The target was 7,8-dihydroneopterin aldolase from Legionellales: MDLLIISALCVKTHIGIYEWEQKITQTLEVDIEIATDKRNCQDKIENTLDYDAIAKKVTSYVENNSFALIETVAENIADLIIKSFAISQINICVSKPNAIKNAKNVSIKIFRTC

The starting antibody Fv, with heavy chain (HC) and light chain (LC) each numbered sequentially, was: VH: QVQLQESGPGLVKPSETLSLTCTVSGFSVDDINVHWVRQAPGKGLEWLGVIDMIEITHYNTPFTSRLTISVDTSKNQFSLKLSSVTAADTAVYYCARQLKPSLDHWGQGTLVTVSS VL: EIVLTQSPDFQSVTPKEKVTITCRASQSESKLRHWYQQKPDQSPKLLIKHVTELASGIPSRFSGSGSGTDFTLTINSLEAEDAATYYCQQSYFGIYTFGQGTKLEIK

Structure prediction before any mutation:
């Protein structure tokens, strides 16, 4: 199984359940893994997943919306990619740095199929 | 160049359904959130609702039972349906693009008159 | 539900004057606040985003400020083309609210 991997995509949004979190922009890290078949690409962009388009669409979606929960961010990113790029299998990890004082981040990892 | 253009009938009878479309160009309809805003003659702006890239909608509370916002990606169009209209629904209706939670591009608006 | 109240509702102004329009939220402070300009018979245009940031192509005579429940739009040295209605707007979890508007006319 071939995977397209986009690691540590940084997106800026308003995230959290508290009013003060909605006043500031916080950076989320998004990891994306997509099952794909690269065997017949013939070095042409129309024959493969456009990872630039995926990254731009995810960035646009997250930066245009506010969220309470990182679980929601992950779920909506998965739905966005599956719907927009006809993807059958995807792993999404969304990480919120500094959510816990003595932890580097808090993350949610999900697996979705179409 | 980003453009939005509203279209629909200029006249709707009371109790019927108002149906409008917003045709977009310069971006894909599934790349952005689109809002509907209306303005009664001589009055201020009234937000109606939004649809996001995954078709999640939020409606202004007074309209939740009457309003439907949708998208048709094959036609590059957003739609608004407002049921059971009255004279109070007479307004110019705008569609607008959301970018970084601001409404950065607006259509020209279309006047809808509700008259018996 | 949050109500945005602008002040004044109407003002007749002379070119080159400094004009200040205020917007007050009815309850806890807004998170994201923007200003729009609407000239007669035209659609609204984004003027200021995120309280202080000028939208693309907006002249530097426009500025925004504020915190808490109150924020302001300032036009420093008014020009004739600034005759318009101005709206403040808040967004919060995908819900948008507009102020009632402030109409500026040139004397």
């Amino acid at each position: 199984m071939d995977l397209l991997i986009i690691s540590a995509l940084c997106v800026k949004t308003h995230i959290g359940i508290y009013e003060w979190e909605q006043k500031i922009t916080q950076t989320l890290e998004v990891d994306i893994e997509i099952a794909t078949d690269k065997r017949n690409c013939q070095d042409k962009i129309e024959n493969t997943l456009d990872y630039d388009a995926i990254a731009k669409k995810v960035t646009s979606y997250v930066e245009n919306n506010s969220f309470a929960l990182i679980e929601t961010v992950a779920e909506n990113i998965a739905d966005l990619i599956i719907k927009s790029f006809a993807i059958s299998q995807i792993n999404i990890c969304v990480s919120k740095p500094n959510a816990i004082k003595n932890a580097k981040n808090v993350s949610i990892k999900i697996f979705r199929t179409c | 160049q980003v453009q939005l253009q509203e279209s629909g009938p200029g006249l709707v009878k009371p109790s019927e359904t108002l149906s409008l479309t917003c045709t977009v160009s310069g971006f894909s309809v599934d790349d952005i959130n689109v809002h509907w805003v209306r303005q009664a003659p001589g009055k201020g702006l009234e937000w109606l609702g939004v649809i996001d890239m995954i078709e999640i909608t939020h409606y202004n509370t007074p309209f939740t039972s009457r309003l439907t916002i949708s998208v048709d990606t094959s036609k590059n169009q957003f739609s608004l349906k407002l049921s059971s209209v009255t004279a109070a629904d007479t307004a110019v209706y705008y569609c607008a693009r959301q970018l970084k939670p601001s409404l950065d591009h607006w259509g020209q608006g279309t006047l809808v008159t509700v008259s018996s | 539900e949050i109500v945005l109240t602008q002040s004044p509702d109407f003002q007749s102004v002379t070119p080159k004057e400094k004009v200040t329009i205020t917007c007050r939220a009815s309850q806890s402070e807004s998170k994201l606040r923007h200003w729009y300009q609407q000239k007669p018979d035209q659609s609204p245009k984004l003027l200021i985003k995120h309280v202080t940031e000028l939208a693309s192509g907006i002249p530097s005579r426009f500025s925004g400020s504020g915190s808490g429940t109150d924020f302001t739009l300032t036009i420093n040295s008014l020009e004739a083309e600034d005759a318009a209605t101005y709206y403040c707007q808040q967004s919060y979890f995908g819900i948008y609210t507009f102020g009632q508007g402030t109409k500026l006319e040139i004397k």

Every structure and binding outcome here came from computational prediction, and none was measured.

## HC P101K

We began with HC P101K, in the third heavy-chain loop, where the proline rested against the target's N64. When we introduced it, what we saw was tighter predicted binding. The lysine still touched N64, added contact with N65, and hydrogen-bonded to the target's T13, H14, S66 and the backbone of N65. This polar patch probably suited a residue that could donate hydrogen bonds, as proline cannot. The mutant became our working design.

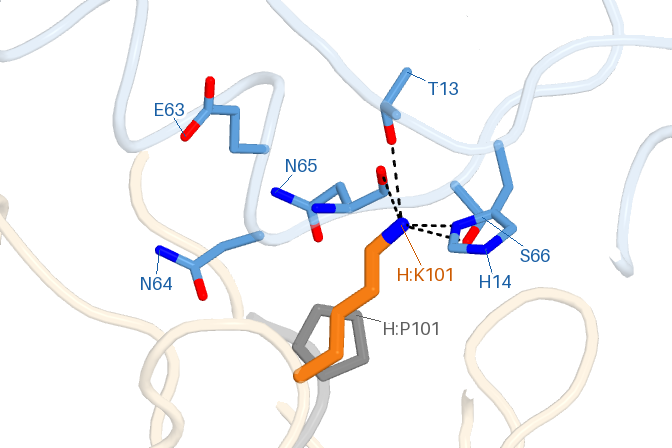
HC P101K is shown with the old side chain in gray, the new one in orange, and target residues including T13, H14, N64, N65 and S66 in blue. Only one of the repeated predictions is pictured each time, with dashes for its possible hydrogen bonds; the text goes by what most predictions agree on, which may be fewer bonds.

## LC S28D

LC S28D replaced a serine that hydrogen-bonded to the target's K23. The mutation left predicted binding essentially unchanged. The aspartate sat near the target's E19, another negative charge, which may have offset any attraction to K23. We kept the serine.

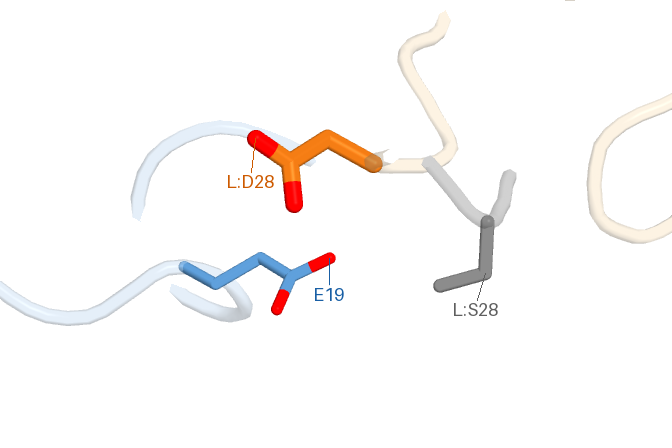
LC S28D is shown beside target E19, with the old binder laid onto the new pose.

## HC Q98L

HC Q98L changed a glutamine that hydrogen-bonded to the backbone of the target's N64. With leucine in place, predicted binding fell sharply. The mutant could not be placed reliably on the target, so we had no new contacts to read. Perhaps a branched, greasy side chain fitted poorly in this polar spot.

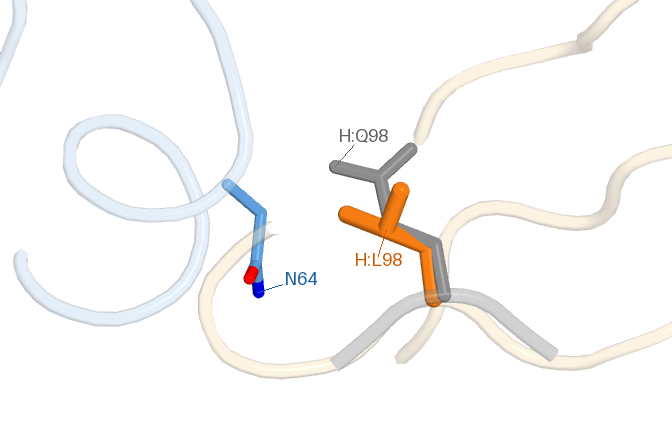
HC Q98L is shown with target N64.

## HC D52N, HC L99D and LC F93G

Next came HC D52N, HC L99D and LC F93G together. HC D52 lay against the target's Y61 and hydrogen-bonded to it, HC L99 grazed N64, and LC F93 leaned on Q22. It seemed from the prediction that this mutant bound less strongly than the working design.

All three new residues made only glancing contact. Elsewhere, HC I54 lost touch with the target's D79, and HC K101 lost its bond to T13. The loosened hold on Y61 was a plausible cause, though we could not separate the three mutations.

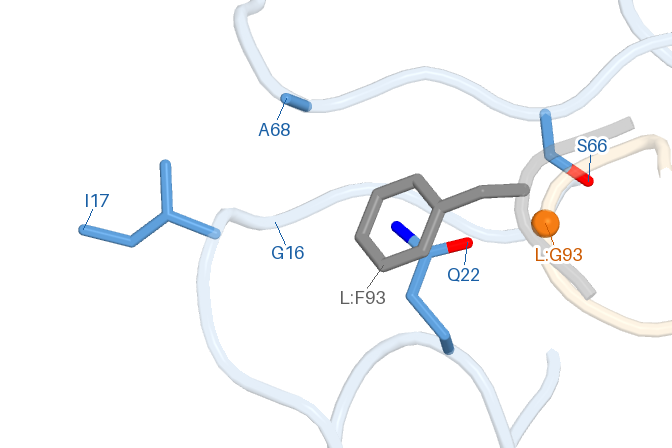
LC F93G is shown with target residues including Q22, S66 and A68.

## LC G94N

LC G94N added a side chain in the third light-chain loop, where glycine had made no lasting contact. We could think of it as a large upgrade to predicted binding. The asparagine settled against the target's S66 and hydrogen-bonded to its backbone. HC Q98 also gained a bond to the target's N64, while HC K101 lost the one to T13. The amide probably anchored this loop beside the patch the heavy chain already held. We carried it forward.

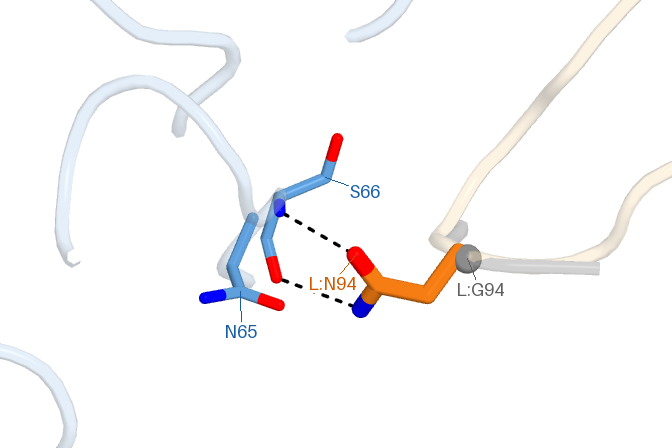
LC G94N is shown with target N65 and S66.

## HC Q98A, HC K101R and LC F93G

This mutant combined HC Q98A, HC K101R and LC F93G. The glutamine had bonded to the target's N64, the lysine to H14 and N64 through S66, and the phenylalanine had covered Q22 and A68. When we introduced all three, we saw steady predicted binding.

The alanine hardly reached N64, but the arginine bonded to N64 and S66, the glycine backbone to S66, and HC N33 to the backbone of N64. These bonds may have made up for the losses. The working design stayed as it was.

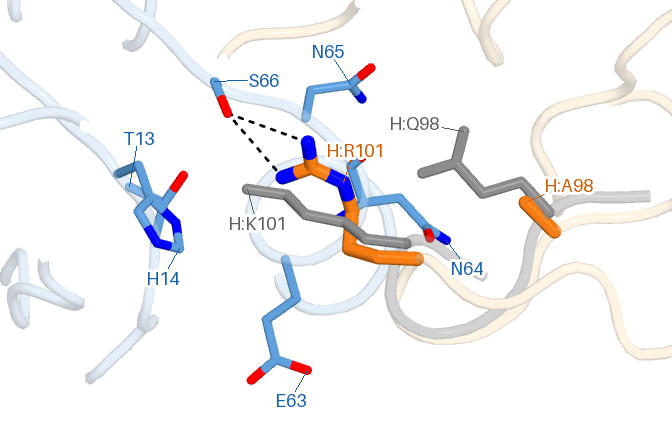
HC K101R and HC Q98A are shown with target T13, H14 and E63 through S66.

## HC I54N

HC I54N took us to the second heavy-chain loop, where the isoleucine nestled among Y61, N76, D79 and L80 on the target's helices. The mutation weakened predicted binding. The asparagine still touched Y61 and L80, bonded to the backbone of N76, and used its own backbone to bond to K83. Next door, HC M53 traded the target's K57 and L80 for S60. New hydrogen bonds apparently did not repay the loss of a snug nonpolar fit.

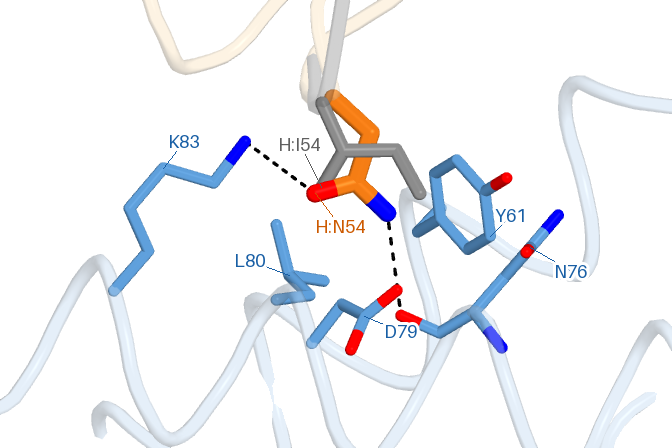
HC I54N is shown with target Y61, N76, D79, L80 and K83.

## HC D30S, HC I32Y and LC F93G

Then we had HC D30S, HC I32Y and LC F93G. HC D30 held the target's K57 by a salt bridge and a backbone hydrogen bond, HC I32 had no consistent contact, and LC F93 lay on Q22 and A68. With the three in place, predicted binding rose.

The serine kept only the backbone bond to K57, the tyrosine found no steady partner, and the glycine backbone bonded to S66. HC M53 shifted from the target's K57 to S60, and LC S28 let go of K23. These contacts did not clearly explain the gain, and no single mutation could take the credit. All three entered the working design.

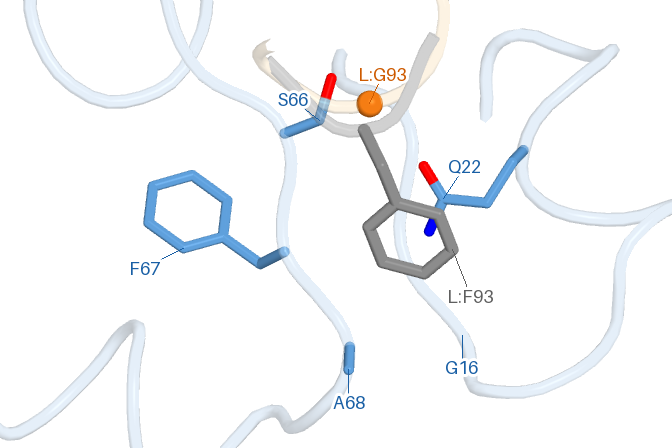
LC F93G is shown with target G16, Q22 and S66 through A68.

## LC S30D

LC S30D altered a serine that only brushed the target's K23. This mutant seemed, as modelled, to bind about as strongly as the working design. The aspartate's backbone bonded to the backbone of K23, while HC K101 lost its bond to the target's H14. It may have been an even trade, and we did not keep it.

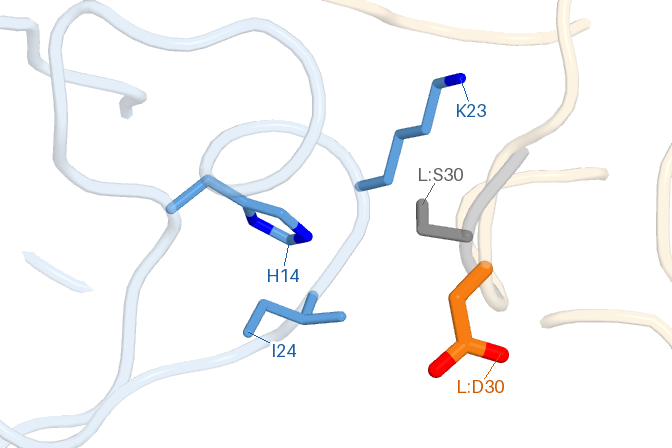
LC S30D is shown with target H14, K23 and I24.

## HC I54F

HC I54F put an aromatic ring where isoleucine met the target's Y61, N76, D79 and L80. We could think of this as a severe downgrade to predicted binding. The phenylalanine touched the same residues, but HC D52 lost both its bond and its packing with Y61, and HC M53 came off S60. The larger ring probably pushed its neighbors away from the target, so being hydrophobic was not enough.

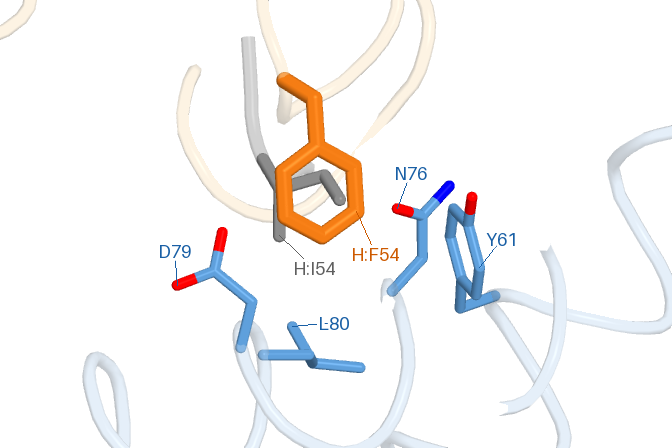
HC I54F is shown with target Y61, N76, D79 and L80.

## HC D31T, HC I54N and LC G93H

Here the mutations were HC D31T, HC I54N and LC G93H. The aspartate had formed a salt bridge with the target's K57, the isoleucine had filled the patch around Y61 and L80, and the glycine backbone had bonded to S66. When we introduced the set, we saw much looser predicted binding.

The threonine merely skimmed S60, and the histidine lay against Q22 without the bond to S66. The asparagine again touched Y61 and L80 and bonded to the backbone of N76. It had already hurt on its own, and the other losses likely added to the damage.

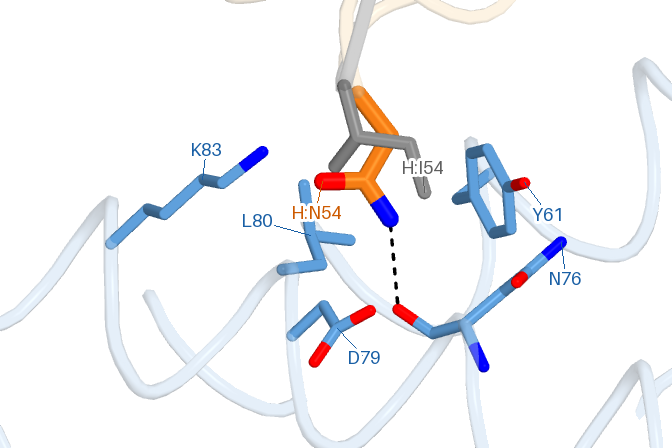
HC I54N is shown among target Y61, N76, D79, L80 and K83.

## HC D31F

HC D31F changed just the aspartate that paired with the target's K57. It weakened predicted binding. The phenylalanine lay against that lysine but offered no opposite charge, which suggested that the salt bridge was worth more here than simple contact.

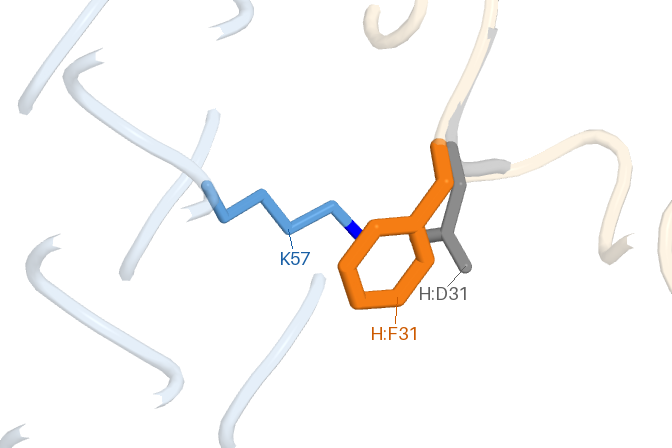
HC D31F is shown with target K57.

## HC I54R, HC I56V and HC K100S

HC I54R, HC I56V and HC K100S came as a group. HC I54 occupied its helical patch, HC I56 lightly touched the target's Y61 and N76, and HC K100 bonded to N64 through its backbone. With these mutations in place, predicted binding fell steeply.

The arginine bonded to N76 and formed a salt bridge with D79, but no longer rested on L80. The valine made no stable contact, and the serine preserved the backbone bond. HC D52 came away from the target's Y61, and HC K101 lost its bond to H14. The echo of HC I54F pointed to excess bulk at that position, although this mutant did not isolate it.

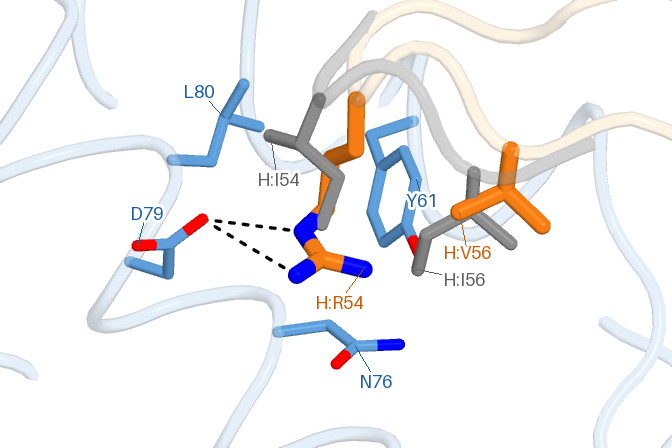
HC I54R and HC I56V are shown with target Y61, N76, D79 and L80.

## HC K101R, LC S30D and LC L32G

We turned to HC K101R, LC S30D and LC L32G. The lysine had engaged the target's H14 and N64 through S66, the serine had grazed K23, and the leucine had leaned on H14. It seemed that predicted binding was about as strong as for the working design.

The arginine bonded to T13, S66 and the backbones of E63 and N65. The aspartate bonded to H14, K23 and T25 and touched I24, while the glycine lost contact. The added polar bonds may only have balanced the lost packing and the cost of shedding water. We kept none of these mutations.

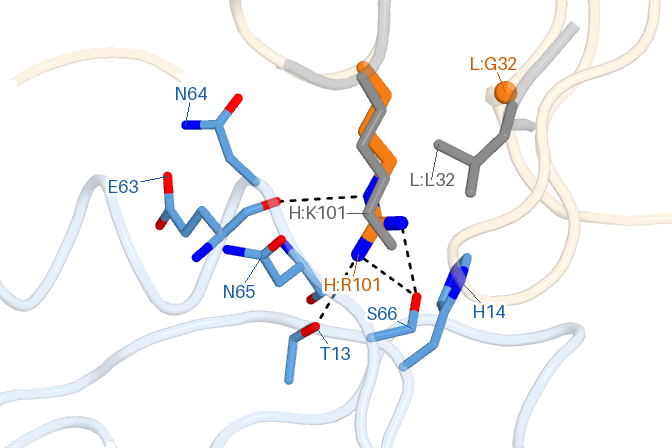
HC K101R and LC L32G are shown with target T13, H14 and E63 through S66.

## LC N94S

LC N94S shortened the side chain that sat against the target's S66 and bonded to its backbone. We could think of it as a downgrade to predicted binding. The serine scarcely reached S66. Like the earlier comparison with glycine, this suggested that the position needed the reach of asparagine's amide.

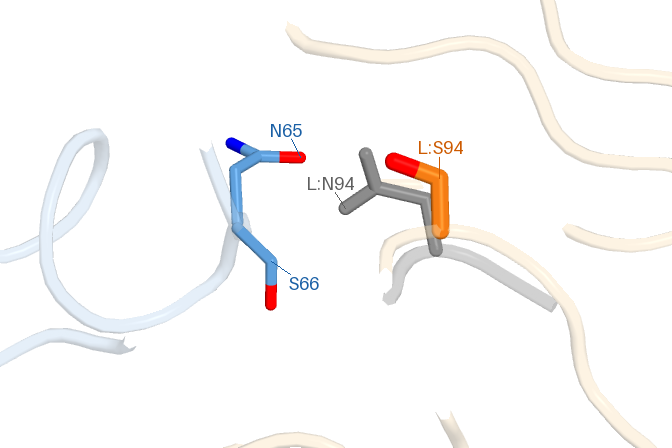
LC N94S is shown with target N65 and S66.

## HC S30D, HC L99N and HC K101N

Another mutant carried HC S30D, HC L99N and HC K101N. The serine backbone had bonded to the target's K57, the leucine had brushed N64, and the lysine had held H14 and N64 through S66. When we introduced these, predicted binding held steady.

The aspartate kept the K57 bond and added a salt bridge to K83, and HC N99 remained marginal. HC N101 bonded to the backbone of E63 and kept its own backbone bond to N64, but gave up H14 and S66. Either the salt bridge compensated, or lysine itself was not essential. We left the working design alone.

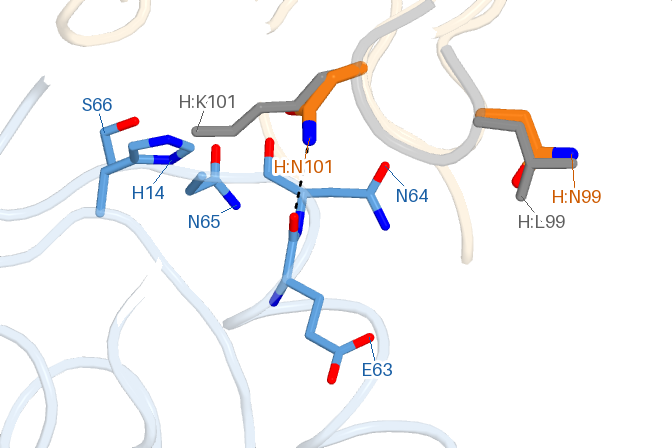
HC K101N and HC L99N are shown with target H14 and E63 through S66.

## LC L32D

LC L32D placed a charge where leucine rested on the target's H14. It left predicted binding about the same. The aspartate hydrogen-bonded to H14 as HC K101 lost its own bond there, so the histidine seemed simply to have changed partners. The leucine stayed.

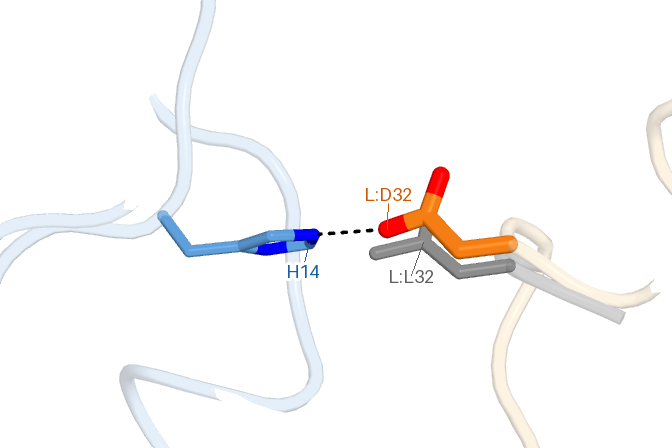
LC L32D is shown with target H14.

## LC Q27H

LC Q27H replaced a glutamine in faint contact with the target's E19 and K23. With histidine in place, predicted binding stayed level. The ring bonded to E19 and lay against K23, but those contacts were perhaps too exposed to water to add much. We kept the glutamine.

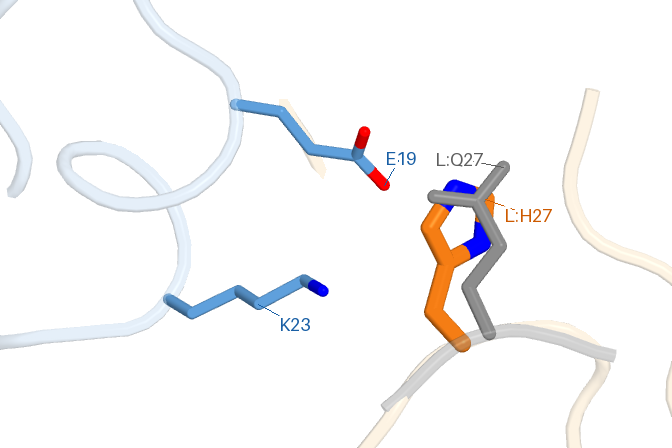
LC Q27H is shown with target E19 and K23.

## What the predictions favored

The best design overall carried HC D30S, HC I32Y, HC P101K, LC F93G and LC G94N. Its interface was modelled with confidence, and it was predicted to bind far better than the start.

Its sequence was: VH: QVQLQESGPGLVKPSETLSLTCTVSGFSVSDYNVHWVRQAPGKGLEWLGVIDMIEITHYNTPFTSRLTISVDTSKNQFSLKLSSVTAADTAVYYCARQLKKSLDHWGQGTLVTVSS VL: EIVLTQSPDFQSVTPKEKVTITCRASQSESKLRHWYQQKPDQSPKLLIKHVTELASGIPSRFSGSGSGTDFTLTINSLEAEDAATYYCQQSYGNIYTFGQGTKLEIK

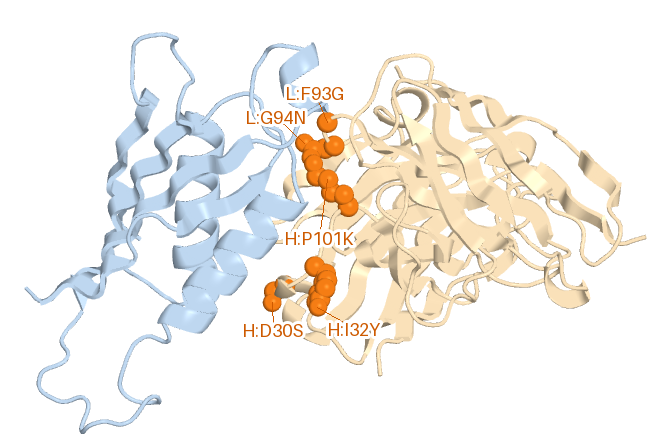
The whole final complex is shown with the target in pale blue, the binder in pale orange, and side chains that differ from the start as orange spheres.

So what did this target want? Along its N64 to S66 stretch, the predictions favored hydrogen-bonding partners, most clearly asparagine at LC 94 and lysine at HC 101, supported by HC N33, HC Q98 and the backbones of HC K100 and LC G93. Arginine or asparagine at HC 101, and alanine at HC 98, were tolerated alongside other mutations.

On the target's helices, they favored a medium-sized nonpolar residue, isoleucine, at HC 54, with HC D52 and HC M53 seated against Y61, and a negative charge at HC 31 facing K57. Extra polar contacts from the first light-chain loop brought no predicted gain.

What the predictions told us to avoid was a bulkier or polar residue at HC 54, leucine at HC 98, a smaller residue at LC 94, and loss of the salt bridge from HC 31.